Biochemist: The target is a heavy-metal-associated domain-containing protein from Acuticoccus: MKLSISIPTMRCGGCVNGVTRAVEKVDKDATVRTDLATHEAVVETRASEADILASLEKAGFPAIVR

The starting antibody Fv is: VH: QVQLQESGPGLVKPSETLSLTCTVSGGSISSDKYDWGWIRQPPGKGLEWIGSIHYSGSTYYNPSLKSRVTISVDTSKNQFSLKMNSMTAADTAVYYCARQSVGFNDDDGYYHYEYFDYWGQGTLVTVSS VL: QSALTQPPSVSGAPGQRVAISCTGSSAFTGKRFVVHWYQQLPRTAPKLLIYGNSNRPSGVPDRFSGSQSGTSASLVITGLQPEDEADYFCQSLLYSENLLVFGTGTKVTVL

Computed backbone of the complex, before any changes:
């Protein structure tokens, strides 16, 4: 699954690391690409959309599917 | 130890643009760990976050001020700056620059939080005709 | 109304315990609530006292402690000293607004 998301609170360098960790807690083999200027990420994962979004919300990175 | 110092004019006329610079010493502004923020405090009142910048140039602002604020960075000078357009008497305040740190809670889920660990001494900006 | 509300003032005699509350508005209900605390001595810049609810930076005395439950947080000063007379501000991130928010502030008076 390829998930394109907007993460308004991901706006700093340390935040990218936190987003990546939150995704990896659900699927250790996921690929996360980020863009700080647009506050966006693309996640490639075998996990469900619901599980990824829940992990991000718990980490303080509430996400909106694009 | 990192130190921050604000510089700029202390008096601005109504409708004009405020321009402030923060000089960082004892550490590099080019850091993946920190962002750099501007906060203001009207005399005798509370603190208001204005906005922050990452050294890459990525910015984020208080939504209430976003339309008239620009924050920029000059990594070669180890500085970041604030411009605020259309100043009024309500903008009279002490303006602080600060280093912004990110932390994560260690309980069963990680969640990020952001705080200001080092502050400049502040500079009073008065808006008066 | 500020999203983070503090009592305007608290007071105590030297050696006593004082507590300062920081209460999040309904905008924090059901959200993660992590609070940081700053001390502002007269005519000085704020200084970080507590971050991540309860962590003390190096150099902050252990008589300062923080806690959080629900949408409320507390800063406790034990063994109150004259130099603790200052303004104290809480601060958090309101995720829904992408907004760093400071509390209304509390003046601590040492009697």
């Amino acid at each position: 699954m390829k998930l394109s998301i907007s993460i308004p609170t991901m706006r700093c360098g340390g935040c990218v690391n936190g987003v990546t960790r939150a995704v990896e807690k659900v699927d250790k083999d996921a690929t996360v690409r980020t863009d700080l200027a647009t506050h966006e990420a693309v996640v490639e994962t075998r996990a469900s959309e619901a599980d990824i979004l829940a992990s991000l919300e718990k980490a303080g990175f509430p996400a909106i599917v694009r | 130890q990192v130190q921050l110092q604000e510089s700029g004019p202390g008096l601005v006329k109504p409708s004009e643009t405020l321009s402030l610079t923060c000089t960082v010493s004892g550490g590099s502004i080019s850091s993946d760990k920190y962002d750099w923020g501007w906060i203001r405090q009207p005399p005798g009142k509370g603190l208001e976050w204005i906005g922050s910048i990452h050294y890459s140039g990525s910015t984020y602002y208080n939504p209430s001020l976003k339309s008239r604020v620009t924050i920029s960075v000059d990594t070669s000078k180890n500085q970041f700056s604030l411009k605020m357009n259309s100043m009024t008497a309500a903008d009279t305040a002490v303006y602080y620059c600060a280093r912004q740190s990110v932390g994560f809670n260690d309980d069963d889920g990680y969640y990020h939080y952001e705080y200001f660990d080092y502050w400049g001494q502040g500079t009073l900006v008065t808006v008066s005709s | 109304q500020s999203a983070l509300t503090q009592p305007p003032s608290v007071s105590g005699a030297p050696g006593q315990r004082v507590a300062i509350s920081c209460t999040g508005s309904s905008a924090f209900t059901g959200k993660r609530f992590v609070v940081h605390w700053y001390q502002q001595l007269p005519r000085t810049a704020p200084k970080l006292l507590i971050y991540g609810n309860s962590n003390r930076p190096s150099g902050v005395p252990d008589r300062f402690s923080g806690s959080q439950s629900g949408t409320s947080a507390s800063l406790v000063i034990t063994g109150l000293q004259p130099e603790d007379e200052a303004d104290y501000f809480c601060q958090s991130l309101l995720y829904s607004e992408n907004l760093l928010v400071f509390g209304t502030g509390t003046k601590v008076t040492v009697l």

Structural biologist: All structures and binding effects discussed here are computed predictions, not laboratory measurements.

Biochemist: Numbering each chain sequentially, with H: for heavy, L: for light and no prefix for the target, what does H:Asp32Ser + H:Asp35Met + H:Val102Leu do?

Structural biologist: The starting Fv cannot be placed reliably on the target, so these CDR-H1 and CDR-H3 residues have no assignable contacts. The variant is predicted to bind worse. Its placement is also uncertain, leaving no structural explanation, and the starting design remains the parent.

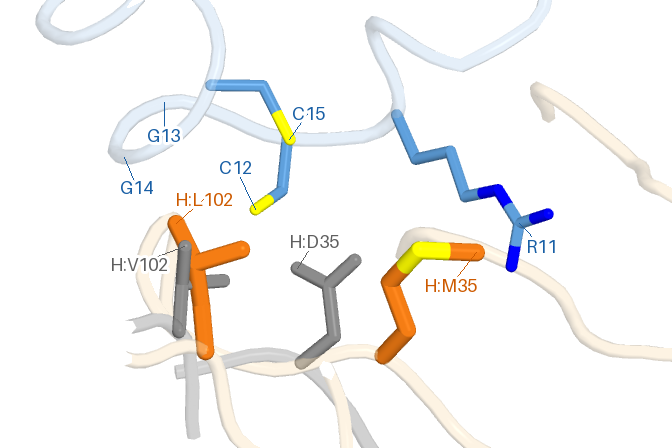
H:Val102Leu and H:Asp35Met near target Arg11 to Cys15, with old side chains gray, new ones orange and target residues blue. The close-ups each come from a single predicted structure, whose polar contacts are dashed; a bond that most other predictions lack is treated as absent in the text.

Biochemist: What about H:Lys33Trp + H:Gly109Asp + L:Arg32His?

Structural biologist: Again, the old contacts are unknown. The combination is computed to be favorable and becomes the parent. In the now defined pose, H:Trp33 lies against Gly14 and Asn17, with a backbone-to-backbone hydrogen bond to Gly14. H:Asp109 meets Lys58, while L:His32 makes no consistent contact. Glycine leaves backbone exposed, which may suit a flat indole ring, but no mutation can be credited individually.

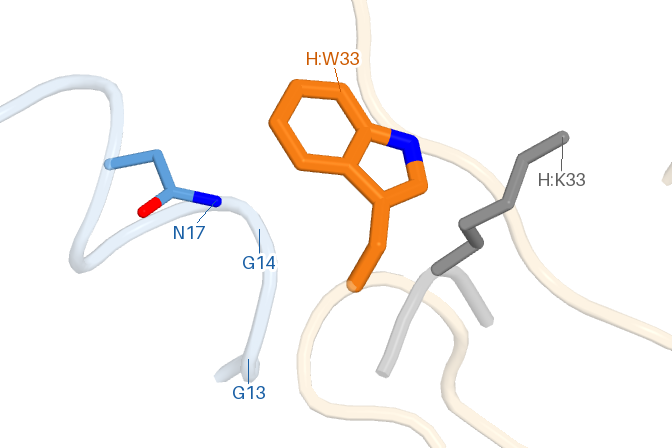
H:Lys33Trp with target Gly13, Gly14 and Asn17.

Biochemist: How does H:Val102Tyr + H:Asp109Gln + H:Tyr111Asp fare?

Structural biologist: All sit in CDR-H3. H:Val102 touches Gly14, H:Asp109 touches Lys58, and H:Tyr111 covers Lys58 to Gly60 while hydrogen-bonding to Glu57. The set is expected to reduce affinity. No reliable pose remains; losing the tyrosine's surface or crowding Gly14 could be responsible.

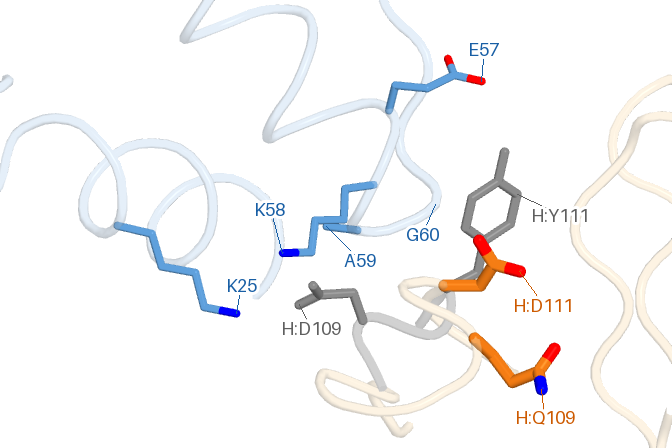
H:Tyr111Asp and H:Asp109Gln with target Lys25 and Glu57 to Gly60.

Biochemist: And H:Asp35Leu + L:Asn98Gln + L:Leu99Phe?

Structural biologist: H:Asp35 contacts Cys12 and hydrogen-bonds to the Gly13 backbone. In CDR-L3, L:Asn98 hydrogen-bonds to Arg11 and the Pro8 backbone, and L:Leu99 grazes Arg11. These mutations are predicted to impair binding. The pose becomes uncertain, perhaps because larger side chains disrupt this polar network.

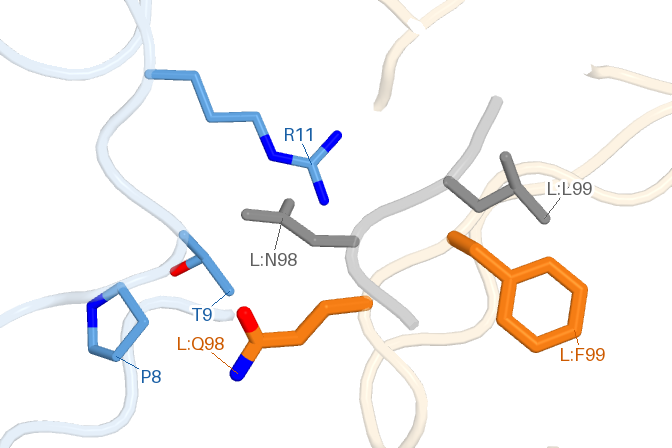
L:Asn98Gln and L:Leu99Phe with target Pro8, Thr9 and Arg11.

Biochemist: What happens with H:Asp35Thr + H:Tyr60Phe + L:Tyr95Ile?

Structural biologist: H:Asp35 has the contacts just described, H:Tyr60 in CDR-H2 rests on Arg11 and Cys12, and L:Tyr95 in CDR-L3 only brushes Thr9 and Gly60. This variant is predicted to bind far better and is carried forward.

H:Thr35 and H:Phe60 both meet Arg11, the phenylalanine also reaches His39, and L:Ile95 nestles against Thr9, Gly60 and Pro62. Elsewhere, H:Asp32 and H:Ser58 gain hydrogen bonds to the backbones of Gly13 and Leu36, respectively, although H:Asp106 loses a salt bridge to Arg21. The mutations together seem to seat the Fv more snugly.

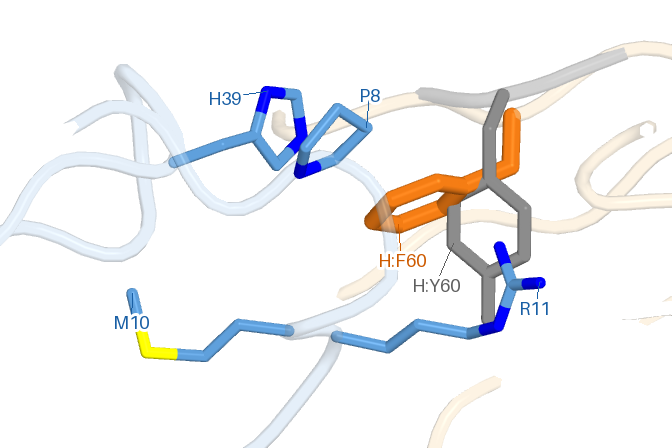
H:Tyr60Phe with target Pro8, Met10, Arg11 and His39, the old binder superimposed on the new pose.

Biochemist: What does H:Asp109Ser do alone?

Structural biologist: In this parent, the aspartate forms a salt bridge with Lys25 and leans on Lys58. The mutation is computed to be unfavorable. Serine keeps the Lys58 contact but cannot pair charges with Lys25, which probably explains the cost.

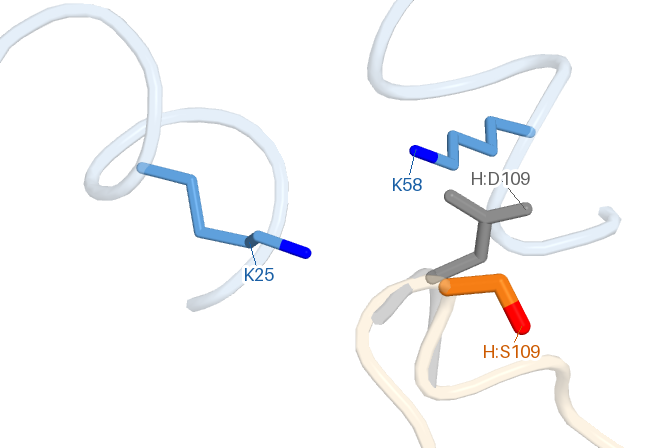
H:Asp109Ser with target Lys25 and Lys58.

Biochemist: How about H:Thr35Trp + H:His54Asn + H:His112Tyr?

Structural biologist: H:Thr35 contacts Arg11, and H:His54 contacts Cys12. H:His112 in CDR-H3 lies against Phe61 and hydrogen-bonds to the backbones of Ala59 and Gly60. The combination is predicted to be strongly deleterious. The Fv has no dependable placement afterward, plausibly because the bulkier residues at H:35 and H:112 do not fit.

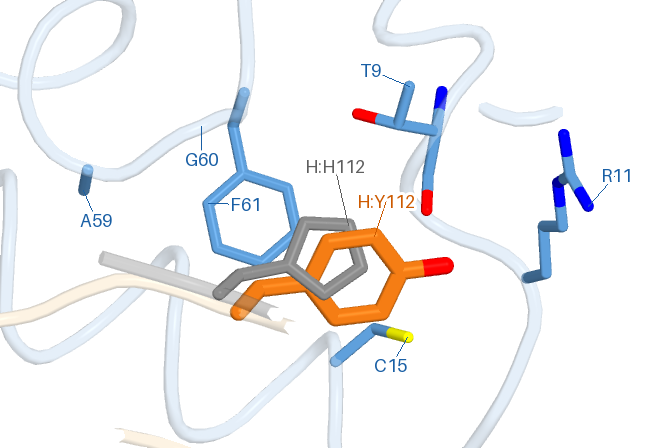
H:His112Tyr with target Thr9, Arg11, Cys15 and Ala59 to Phe61.

Biochemist: And H:Tyr110Gln?

Structural biologist: This CDR-H3 tyrosine rests against Arg21 on a target helix. The mutation is expected to enhance affinity and joins the parent. Glutamine keeps that contact and hydrogen-bonds to both Arg21 and Lys25, as its flexible amide can accept bonds from basic side chains. H:His112 also gains contact with Thr9. These gains apparently outweigh losing the salt bridge between H:Asp109 and Lys25.

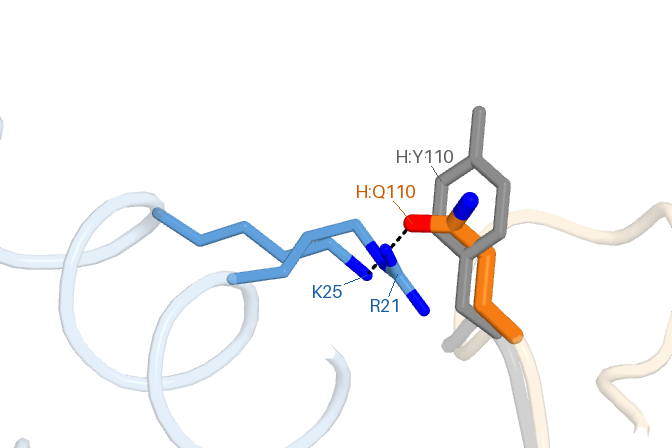
H:Tyr110Gln with target Arg21 and Lys25.

Biochemist: What is the effect of H:Ser58Asp?

Structural biologist: The CDR-H2 serine hydrogen-bonds to His39 and the Leu36 backbone. The variant is predicted to bind much worse. Aspartate still bonds to His39 but loses Leu36, and H:Gln110 loses its bond to Lys25. A carboxylate cannot donate a hydrogen bond as a hydroxyl can, and its charge and extra size may be poorly accommodated here.

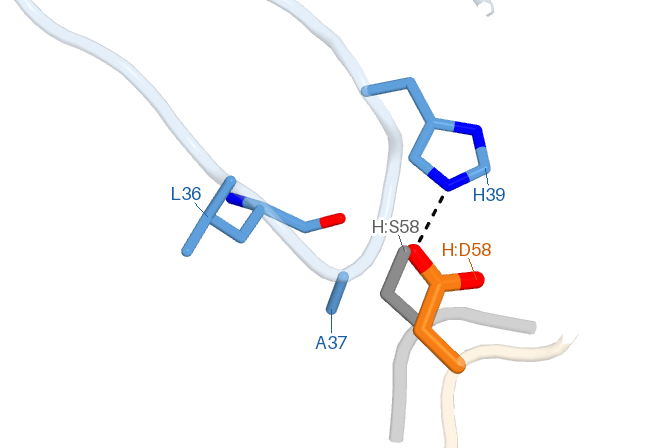
H:Ser58Asp with target Leu36, Ala37 and His39.

Biochemist: What about H:Asp32Leu + H:His112Lys + L:Phe28Ile?

Structural biologist: H:Asp32 bonds to Gly13 through its backbone. H:His112 sits among Thr9, Cys15 and Ala59 to Phe61, while L:Phe28 has no persistent contact. The set is predicted to be neutral, so the parent stays. The backbone bonds to Gly13 and Ala59 survive, which may explain the tolerance. H:Lys112 still touches Phe61 and gains a bond to the Thr9 backbone, possibly offset by repulsion from nearby Arg11.

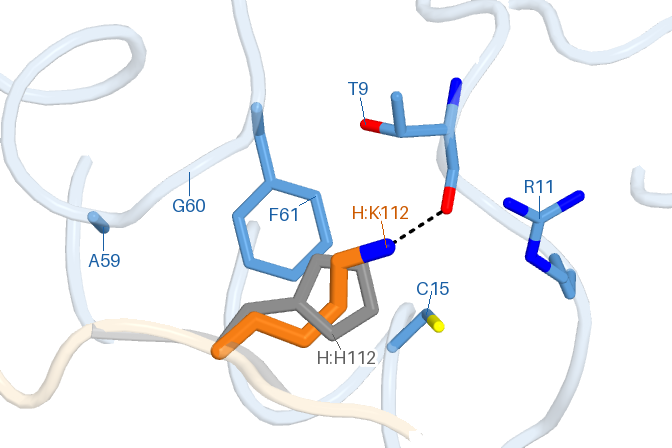
H:His112Lys with target Thr9, Arg11, Cys15 and Ala59 to Phe61.

Biochemist: And L:Phe28Ile by itself?

Structural biologist: This CDR-L1 phenylalanine does not consistently engage the target. Predicted binding is essentially unchanged, and the mutation is not kept. Isoleucine makes no lasting contact either, which probably explains the indifference, although H:His112 loses touch with Thr9.

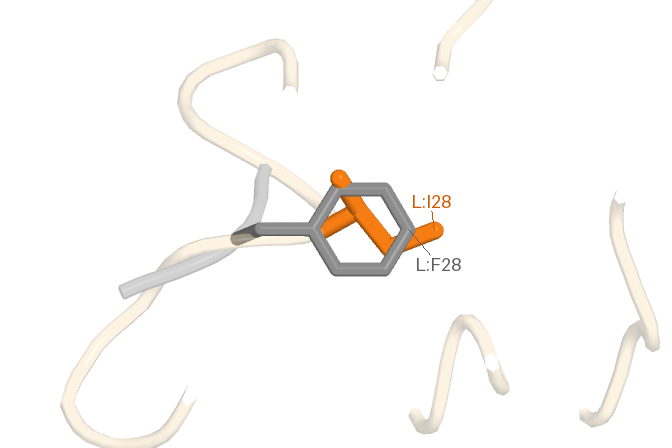
L:Phe28Ile, with no target residue near enough to draw.

Biochemist: How does H:Ser58Asn + H:Phe60Tyr + H:Tyr111Leu compare?

Structural biologist: H:Ser58 bonds to Leu36 and His39, H:Phe60 contacts Met10, Arg11 and His39, and H:Tyr111 covers Ala59 and Gly60. The combination is computed to be highly unfavorable. Yet H:Asn58 keeps the serine's bonds, and H:Tyr60 adds bonds to His39 and the Met10 backbone. H:Leu111 only skims its patch, and H:Gln110 loses Lys25. Those losses may contribute, but the contacts do not fully explain so large a drop.

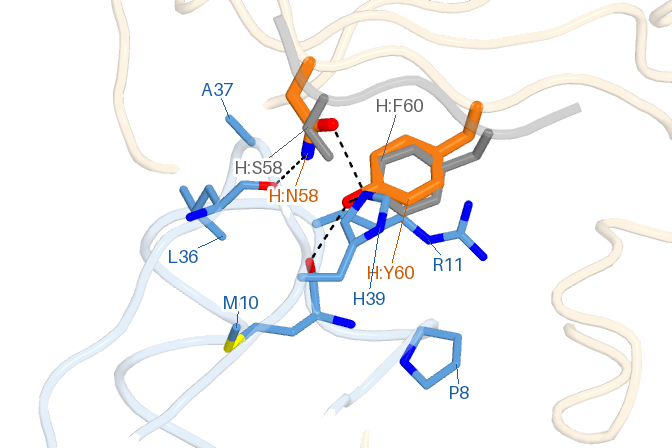
H:Phe60Tyr and H:Ser58Asn with target Met10, Arg11, Leu36 and His39.

Biochemist: What follows from H:Trp33Lys + H:Tyr111Gly + L:Ile95Tyr?

Structural biologist: H:Trp33 covers Gly13 and Gly14, H:Tyr111 covers Ala59 and Gly60, and L:Ile95 meets Thr9, Gly60 and Pro62. The mutations are expected to reduce affinity sharply. H:Lys33 and H:Gly111 make only glancing contacts, L:Tyr95 retains just Gly60, and H:Gln110 leaves Arg21. Poorer coverage of both glycine-containing loops is a likely cause.

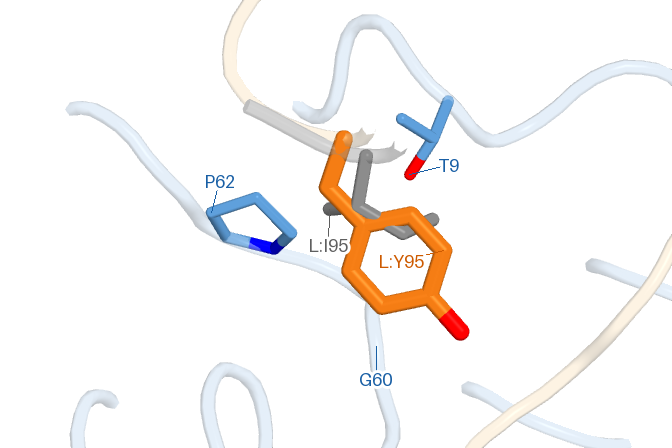
L:Ile95Tyr with target Thr9, Gly60 and Pro62.

Biochemist: And H:Asp32Val + H:Tyr34Gln + H:Ser58Ile?

Structural biologist: H:Asp32 has its backbone bond to Gly13, H:Tyr34 grazes Cys12, and H:Ser58 bonds to Leu36 and His39. This set is predicted to impair binding severely. The CDR-H1 contacts persist, whereas H:Ile58 presses against Leu36 and Ala37 without hydrogen bonding, and H:Gln110 loses its Lys25 bond. Given the result for H:Ser58Asp, removing the small hydroxyl side chain is the leading suspect.

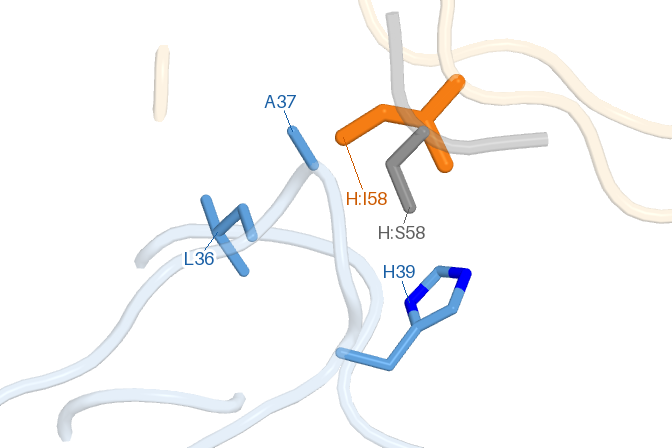
H:Ser58Ile with target Leu36, Ala37 and His39.

Biochemist: What does H:Tyr111Glu do?

Structural biologist: The tyrosine lies across Ala59 and Gly60. Replacing it is predicted to be deleterious. Glutamate scarcely reaches Lys58 and Ala59, and both H:His112 and L:Ile95 lose Thr9. New contacts from L:His32 to Glu57 and Lys58 apparently fail to compensate. This isolated mutation suggests that the patch prefers a broad ring to a flexible, charged chain.

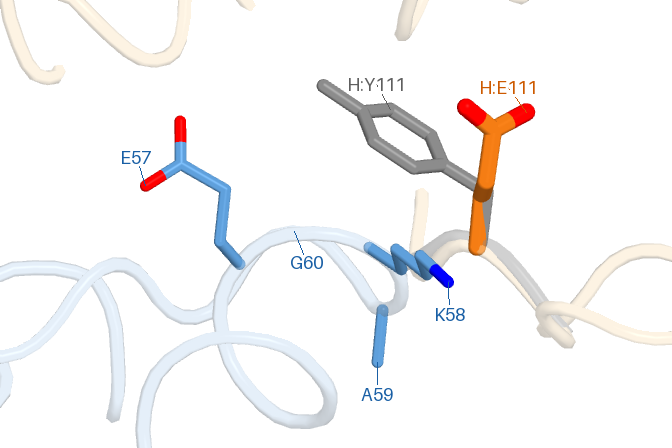
H:Tyr111Glu with target Glu57 to Gly60.

Biochemist: How about H:Phe60Tyr + H:Asp108Phe + L:Leu93Thr?

Structural biologist: H:Phe60 contacts Met10, Arg11 and His39, the H:Asp108 backbone hydrogen-bonds to Lys25, and L:Leu93 brushes Arg11. The variant is predicted to bind far worse. H:Tyr60 keeps only Arg11, H:Phe108 merely grazes Lys25, and L:Thr93 has no stable contact. H:Gln110 also loses Arg21, though H:Asp109 gains a salt bridge to Lys58. The cost may be spread over several sites.

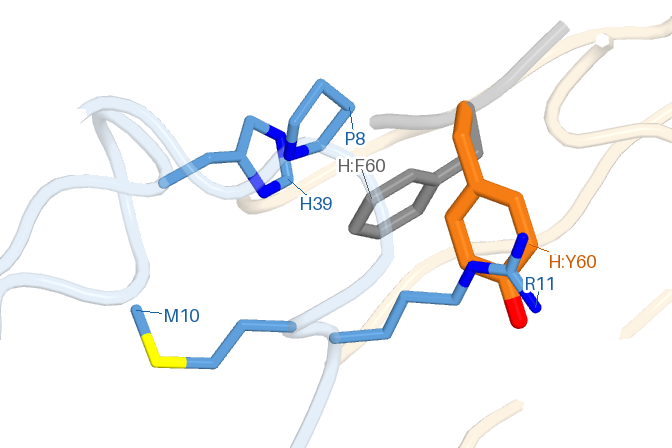
H:Phe60Tyr with target Pro8, Met10, Arg11 and His39.

Biochemist: What happens with H:Trp33Ser + H:Phe60Leu + H:Tyr111Asp?

Structural biologist: H:Trp33 lies over Gly13 and Gly14, H:Phe60 against Met10, Arg11 and His39, and H:Tyr111 over Ala59 and Gly60. The combination is computed to be very unfavorable. H:Ser33 just brushes Cys12, H:Leu60 holds only Arg11, and H:Asp111 makes no sustained contact. H:Ser58 and H:Gln110 also lose hydrogen bonds, suggesting that the rings help position other contacts.

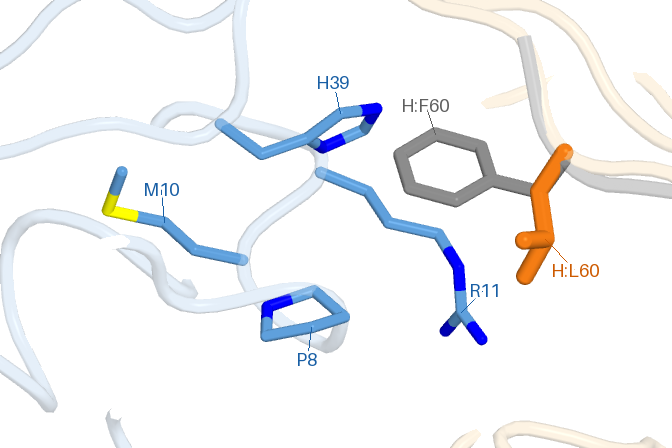
H:Phe60Leu with target Pro8, Met10, Arg11 and His39.

Biochemist: Which design is best overall?

Structural biologist: The one carrying H:Lys33Trp + H:Asp35Thr + H:Tyr60Phe + H:Gly109Asp + H:Tyr110Gln + L:Arg32His + L:Tyr95Ile. It is predicted to bind far better than the start, with a confidently modelled interface.

Its sequence is: VH: QVQLQESGPGLVKPSETLSLTCTVSGGSISSDWYTWGWIRQPPGKGLEWIGSIHYSGSTFYNPSLKSRVTISVDTSKNQFSLKMNSMTAADTAVYYCARQSVGFNDDDDQYHYEYFDYWGQGTLVTVSS VL: QSALTQPPSVSGAPGQRVAISCTGSSAFTGKHFVVHWYQQLPRTAPKLLIYGNSNRPSGVPDRFSGSQSGTSASLVITGLQPEDEADYFCQSLLISENLLVFGTGTKVTVL

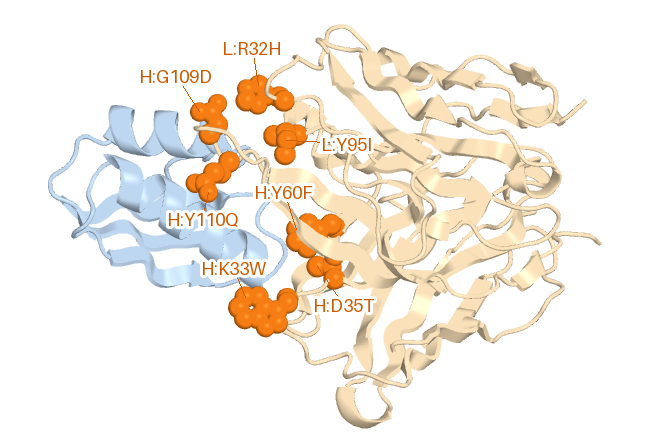
The whole final complex, with the target pale blue, the binder pale orange and side chains that differ from the start as orange spheres.

Biochemist: So what does this target want from a binder?

Structural biologist: The predictions favor close coverage of its loops: aromatic rings at H:33 over Gly13 and Gly14, at H:111 over Ala59 and Gly60, and at H:60, preferably phenylalanine, beside Met10 and Arg11. Compact threonine at H:35 and isoleucine at L:95 accompany them. Of these positions, only H:111 is changed in isolation, so the other preferences are tentative.

Single mutations support a small hydroxyl at H:58 for Leu36 and His39, and glutamine at H:110 for Arg21 and Lys25. Aspartate is favored over serine at H:109, at least before that glutamine arrives. The modelled interface also has H:His112 bonding to the backbone of Ala59 and Gly60, H:Phe104 against Gly14, Gly18 and Phe61, and H:Glu114 and L:Asn98 holding Arg11.

The predictions argue against replacing H:Ser58, stripping away the contacting rings at H:33, H:60 and H:111, and, less certainly, adding bulk at H:35. Extra hydrogen bonds do not guarantee better predicted binding when the surrounding fit deteriorates.